Q: The design is a nanobody against a SnoaL-like domain-containing protein from Pseudomonadota.

Target: MIDEDRLSLTAELALQLADYWHDVDTNQGRGTGAFYTEDAVFHGQFASYEGRAKIEQFYAWRAAQGPRVSVHAFTNFRAARSGDDRAEATNFLTLYAADGVKALRSHVPVTISLATDRYRRVDGRWLCEYRRFEHWFESDTPITNPKLDDQA

Starting nanobody: DVQLVESGGGLVQPGGSLRLSCAASGRTLSNFVTGWFRQAPGKEREFVVAIPPFGTINDAVSLEGRFTISRDNAKNTVYLQINSLRPEDTAVYYCASVKRLRVRSPRNDEYYDYWGQGTLVTVSS

Predicted starting complex, target first:
């Protein structure tokens, strides 16, 4: 049974997640810090980043590797409260990404992952305190700018 | 040409410690994943720990925290600190790195493209 509180929560968190991935995909993740608590933990696809500052540094590092196109497409979003100031959400994340300048040739997704997010309410806003991806599908598509290999 | 050279192996007593080194030439390790694997006689090669360019590998710390990985960017060298050594830790230890970053598990040895020759660690029984 869907109640009004869950419906409202789901809409709010899905919109926030869409804003987050929009910033990552169209703004090199420069605004990502605003979505996280200071002590947030991001369990990425092969590495973890502890704290908002480290998450911001990761996106800056990614941007410094050269031009890149990514699309983080999420589906099947679900959210529910887990306490007065706590919420949990899941979705399937389909990642397309490659080095270069759009428009790039199509390829299979780099990954399709089950994403699990936990939120804490801070000053009337939901901030992500925990994000984790479990790969359900992987590919061999490289994500690193080869220029670093050429700089010996 | 990318080369990885392990060093620091040897004979140690149970309960002792060793620090293994993996020095790289032909690339900058800090921009890639570097992993440690080991292979005991008659056994399959197994994952020990890895270090990513940013952050920590989700499962990097071995059982009981005896294996710790670190990196010295100035020396282009990755280290494996092994504490409280046990006879079952006797193995050839290999350093490995990737040609390109990919979104795949660093625990899988098929992820790695470059391998060192290995350094033998023998823990006396």

How does it sit?

A: Numbering is sequential along each chain. The nanobody's CDR2 lies along target Phe46 to Tyr49 and reaches a helix bearing Trp61, while CDR3 touches target Phe46, Val110 and Asp140. All structures and binding effects here are predictions, not experimental findings.

Q: Does N58Y/R104N undermine the predicted binding of this parent sequence?

A: Yes, severely. Binder Asn58 hydrogen-bonds to target Ser48, and binder Arg104 rests against target Asp140. The variant has no reliable placement, so neither change can be blamed alone.

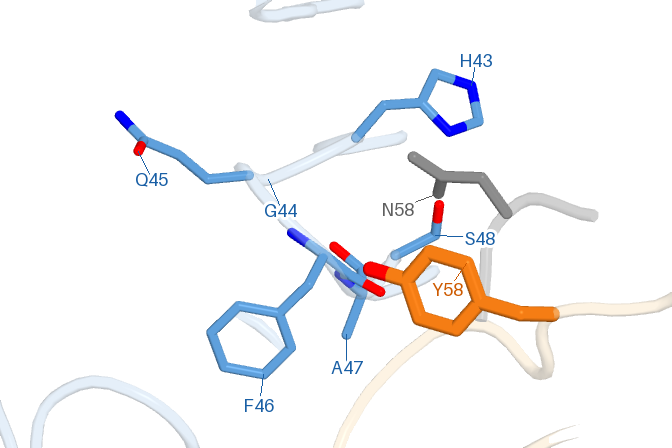
N58Y near target Phe46 to Ser48, with the old side chain gray, the new one orange and target residues blue. Here and below, any dashes link polar atoms that lie close in one sampled model; some don't hold up in repeat predictions, and the text doesn't count them.

Q: How does predicted binding shift with F54W/R104K?

A: Sharply downward, leaving the pose uncertain. Binder Phe54 nestles among target Tyr49, Gln57, Phe58 and Trp61, where tryptophan may fit poorly. Lysine keeps arginine's charge but lacks its flat, hydrogen-bonding tip.

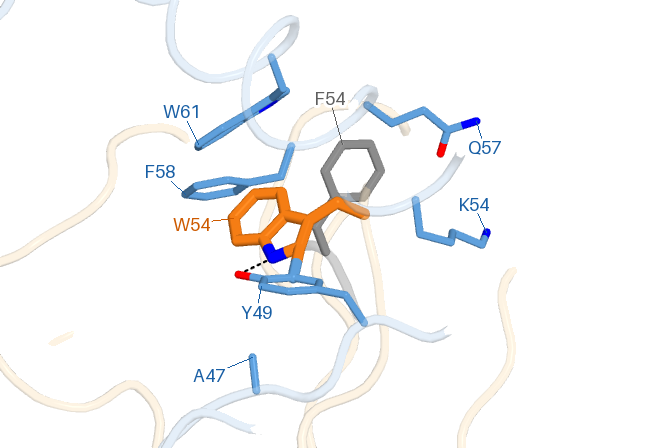
F54W beside target Tyr49, Phe58 and Trp61.

Q: Is predicted binding diminished with I57P/S105A?

A: No, it is enhanced, and this becomes the parent sequence. Binder Pro57, like isoleucine, only grazes target Phe46 and Ala47, but may stiffen CDR2. Binder Ser105 skims target Glu138, whereas alanine sits against target Phe46. Binder Asn58 also gains a hydrogen bond to the target's Ser48 backbone, and binder Arg104 a salt bridge to target Glu138.

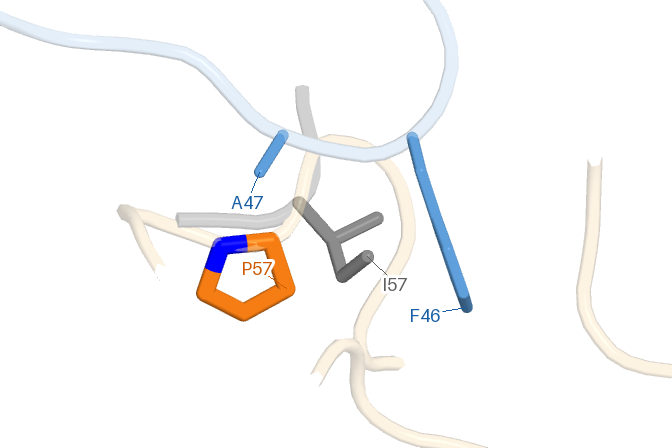
I57P beside target Phe46 and Ala47.

Q: Does P57I/R102Y undermine those gains?

A: Yes, predicted binding falls steeply, with no dependable pose. Restoring isoleucine may loosen CDR2, while tyrosine replaces the flexible, charged binder Arg102 that lies against target Pro142.

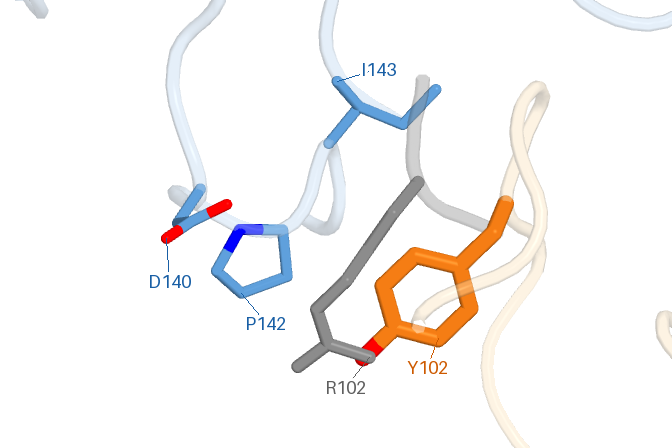
R102Y near target Asp140, Pro142 and Ile143.

Q: Which way does A50S/R100H move binding?

A: Upward in the prediction, making it the new parent sequence. Neither residue at binder position 50 keeps a steady hold on the target. Binder Arg100 leans on target Thr144 and Asp149; histidine instead makes a backbone hydrogen bond with Thr144. Binder Arg27 gains a salt bridge to target Asp150, though binder Asn31 loses its bond to target Trp61 and binder Pro52 eases off target Phe46 and Ala47.

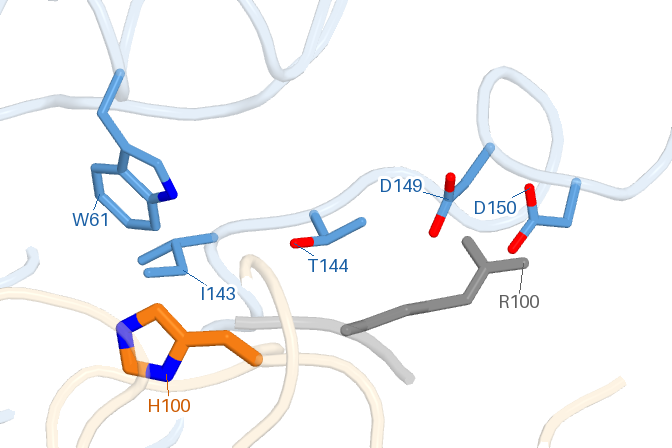
R100H with target Thr144, Asp149 and Asp150.

Q: Is binding diminished with G55S/N58L?

A: Yes, greatly, by prediction, and no clear pose emerges. Binder Gly55 only brushes target Ala47 to Tyr49, but Asn58 now hydrogen-bonds to target Ser48 and the backbone of Gly44 to Phe46. Leucine's side chain cannot form such bonds, a plausible cost.

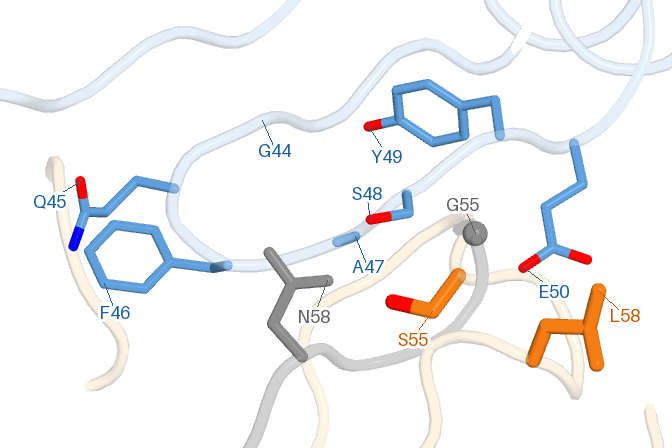
N58L and G55S along target Gly44 to Glu50.

Q: Does N31T/L101Q undermine the parent sequence?

A: No, it improves predicted binding and becomes the parent sequence. Binder Asn31 hydrogen-bonds to target Gln65, which threonine hardly reaches. Binder Gln101 keeps leucine's backbone bond to target Ile143 and its contact with Thr144. Binder Arg27 and Lys99 let go of target Asp150 and Asp149, respectively. These contacts don't explain the gain.

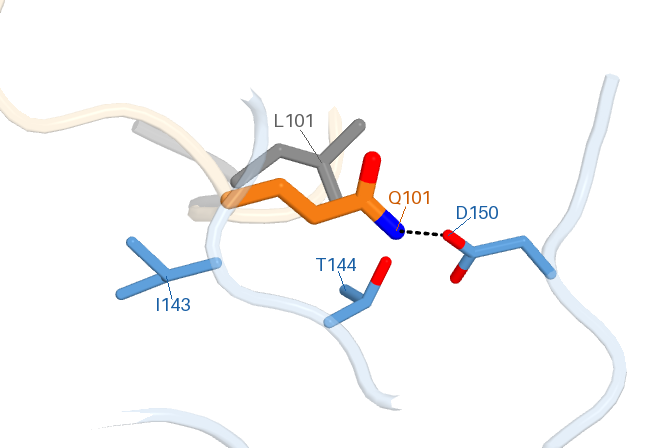
L101Q beside target Ile143 and Thr144.

Q: How does binding shift with R27F/T56H?

A: The prediction drops far, with no settled placement. Binder Arg27 no longer holds the target, and Thr56 bonds backbone to backbone with target Ser48. Histidine could in principle keep that bond, so the cause is unclear.

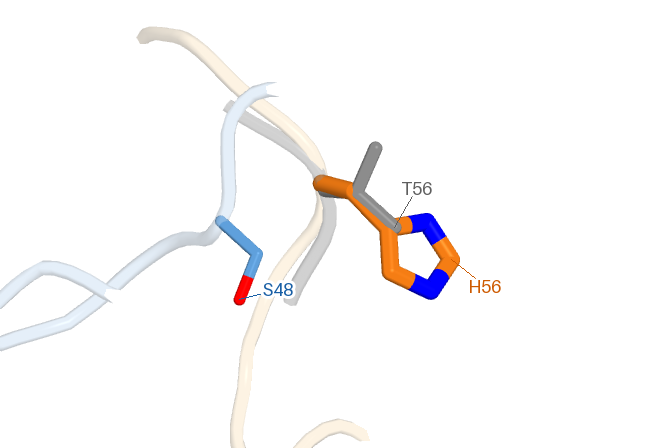
T56H beside target Ser48.

Q: Is predicted binding diminished with F54S/R104S?

A: Yes, heavily, and the pose is unresolved. Small serines can neither fill binder Phe54's place among the target's aromatic rings nor reproduce binder Arg104's contact with target Phe46 and salt bridge to Glu138.

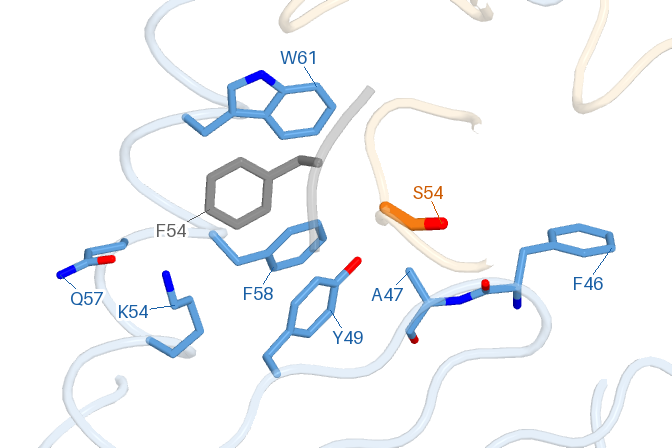
F54S with target Tyr49, Phe58 and Trp61.

Q: Does F54M/Y114R undermine predicted binding?

A: Yes, badly, leaving no trustworthy pose. Binder Tyr114 has no lasting target contact, so suspicion falls on methionine, which is hydrophobic but lacks Phe54's flat ring for meeting target Tyr49, Phe58 and Trp61.

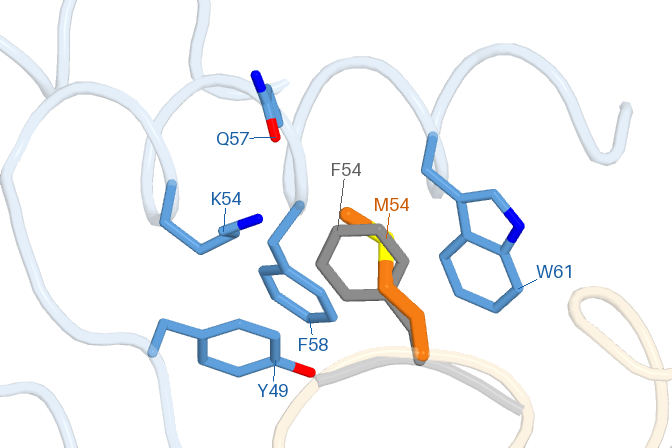
F54M among target Tyr49, Phe58 and Trp61.

Q: Where does P57L/R104K take predicted binding?

A: Far lower, with the placement in doubt. Leucine gives up binder Pro57's rigidity. Lysine could still pair with target Glu138, but may not also cover target Phe46 as arginine does.

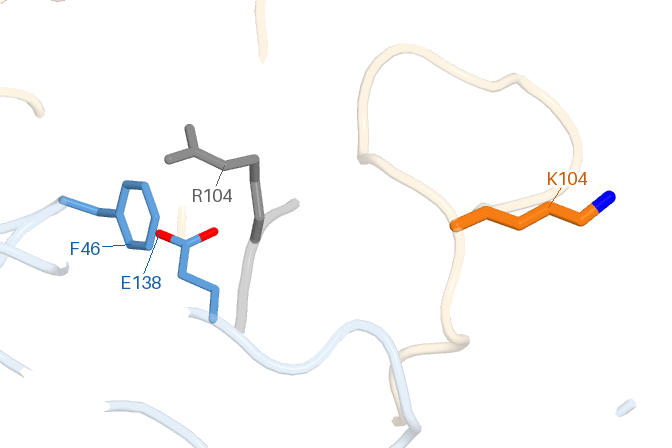
R104K near target Phe46 and Glu138.

Q: Is binding diminished with N58I/D113H?

A: Yes, a large loss is predicted, without a convincing pose. Binder Asp113 has no steady target partner. Isoleucine, like leucine and tyrosine, lacks binder Asn58's compact amide, which probably suits the exposed target backbone around Gly44 and Gln45.

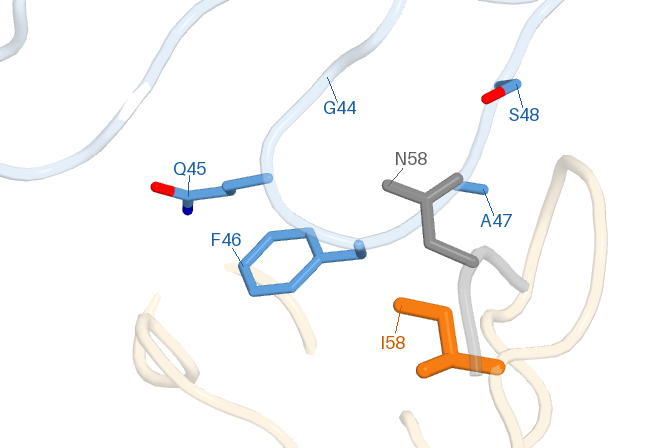
N58I along target Gly44 to Ser48.

Q: Does P52Q/P53A undermine the parent sequence?

A: Yes, predicted binding plunges and the pose is indeterminate. Binder Pro52 only skims target Phe46 and Ala47, while Pro53 presses on target Trp61. Replacing both may relax the turn that presents binder Phe54.

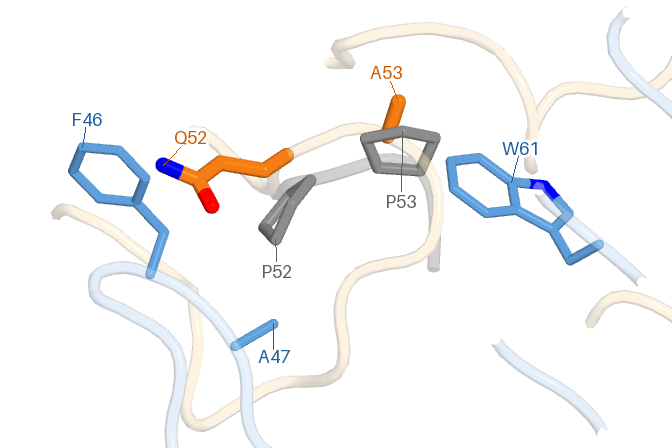
P52Q and P53A near target Phe46, Ala47 and Trp61.

Q: How does predicted binding shift with S30F/R102Q?

A: Sharply downward, though a pose is retained. Binder Phe30 keeps serine's backbone bond to target Trp61 and adds packing there. Binder Arg102 bonds to the target's Asp140 backbone and touches Pro142; glutamine bonds to target Arg62 instead. Despite new contacts elsewhere, binder Gln101 loses its bond to target Ile143 and binder Val103 leaves target Glu138, suggesting that CDR3 is displaced.

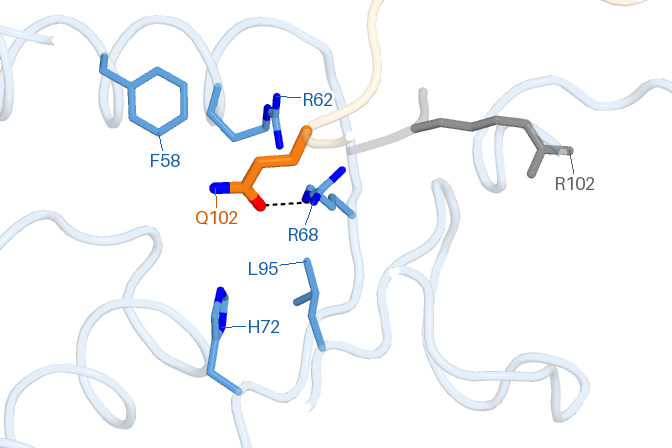
R102Q with target Phe58, Arg62 and Arg68.

Q: Is predicted binding diminished with P53L/P57F?

A: Yes, drastically, and no firm placement emerges. Binder Pro53's contact with target Trp61 is at stake, and Pro57 sits at the margin of target Phe46 and Ala47. Larger hydrophobic side chains may not compensate for lost loop rigidity.

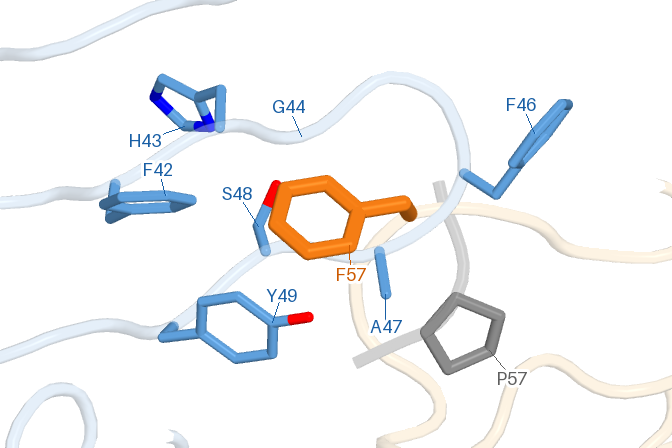
P57F near target Phe46 and Ala47.

Q: Does F54L/R102Y undermine predicted binding?

A: Yes, severely, with the pose undetermined. Leucine offers no ring to target Tyr49, Phe58 and Trp61, and tyrosine may be unable to copy binder Arg102's bond to the target's Asp140 backbone.

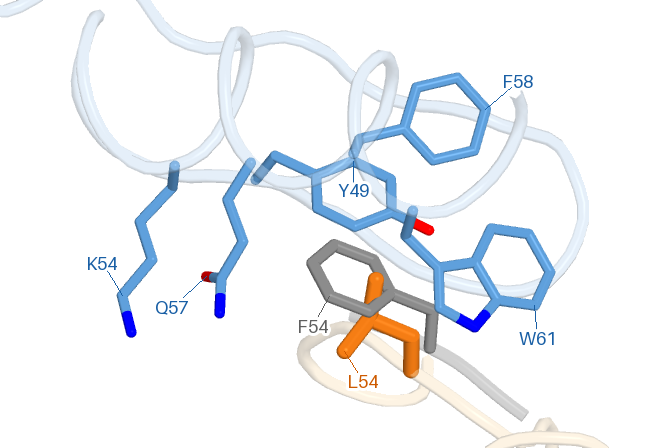
F54L among target Tyr49, Phe58 and Trp61.

Q: Which way does T31N/F54G shift predicted binding?

A: Steeply downward, with no credible pose. Binder Asn31 is present in earlier parent sequences, bonding to target Gln65 in one, so the likelier cause is glycine, which strips away binder Phe54's whole side chain.

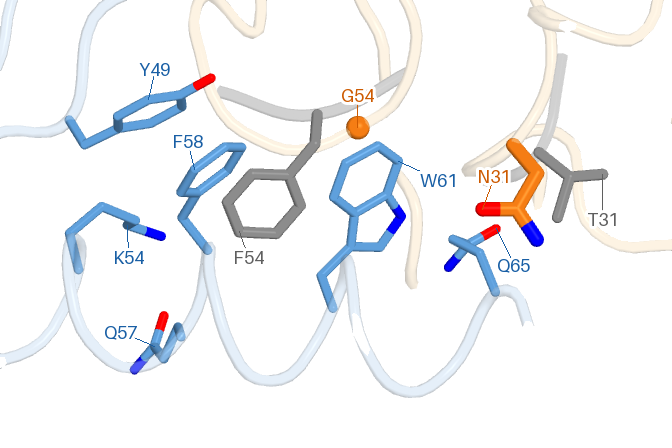
F54G and T31N near target Phe58, Trp61 and Gln65.

Q: Is binding diminished with T56G/Y114W?

A: Yes, greatly in the prediction, although a pose survives. Binder Gly56 keeps threonine's backbone bond to target Ser48, and Trp114, like tyrosine, makes no stable target contact. Binder Gln101 gains a bond to target Thr144 and binder Arg104 packs against target Glu138, but binder Asn58 loses its backbone bond to target Phe46, and Arg104 leaves that ring. Threonine may help hold CDR2's shape.

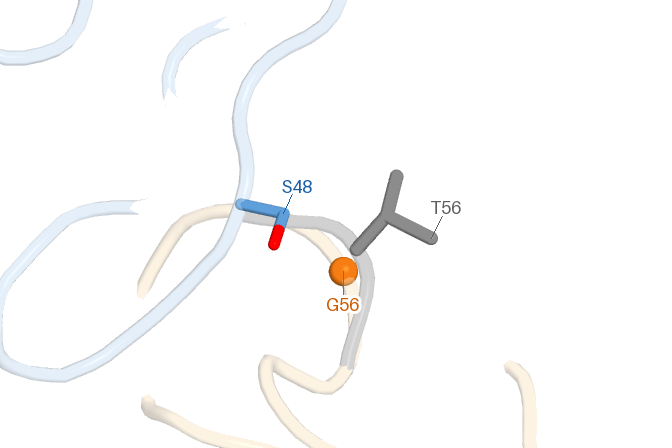
T56G beside target Ser48.

Q: Which design comes out best overall?

A: The parent sequence from round seven, carrying N31T/A50S/I57P/R100H/L101Q/S105A. It is predicted to bind far better than the start, with moderate confidence in its interface.

Final nanobody: DVQLVESGGGLVQPGGSLRLSCAASGRTLSTFVTGWFRQAPGKEREFVVSIPPFGTPNDAVSLEGRFTISRDNAKNTVYLQINSLRPEDTAVYYCASVKHQRVRAPRNDEYYDYWGQGTLVTVSS

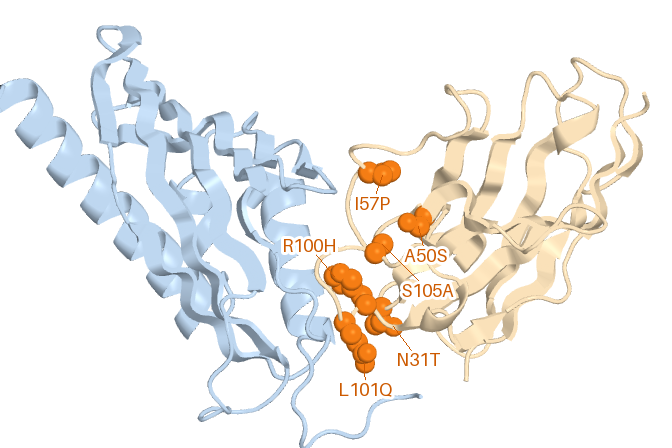
The final complex, with the target pale blue, the binder pale orange and side chains differing from the start as orange spheres.

Q: What does this target want from a binder?

A: Every round pairs two changes, so individual preferences are inferences. In CDR2, the predictions favor phenylalanine at binder position 54 against target Tyr49, Phe58 and Trp61, and asparagine at 58 to hydrogen-bond along target Gly44 to Ser48. Prolines at binder positions 52, 53 and 57 and threonine at 56 appear to support that arrangement.

In CDR3, they favor arginine at 102 for target Asp140 and Pro142, and at 104 for target Phe46 and Glu138. Binder Val103 supplies a small hydrophobic surface to target Val110 and Thr111, and Gln101 pairs its backbone with target Ile143.

The predictions argue against resizing binder Phe54, swapping Asn58 for a hydrophobic or aromatic residue, removing the CDR2 prolines, or replacing either arginine, even with lysine at 104. The favored changes lie around these anchors and leave them in place.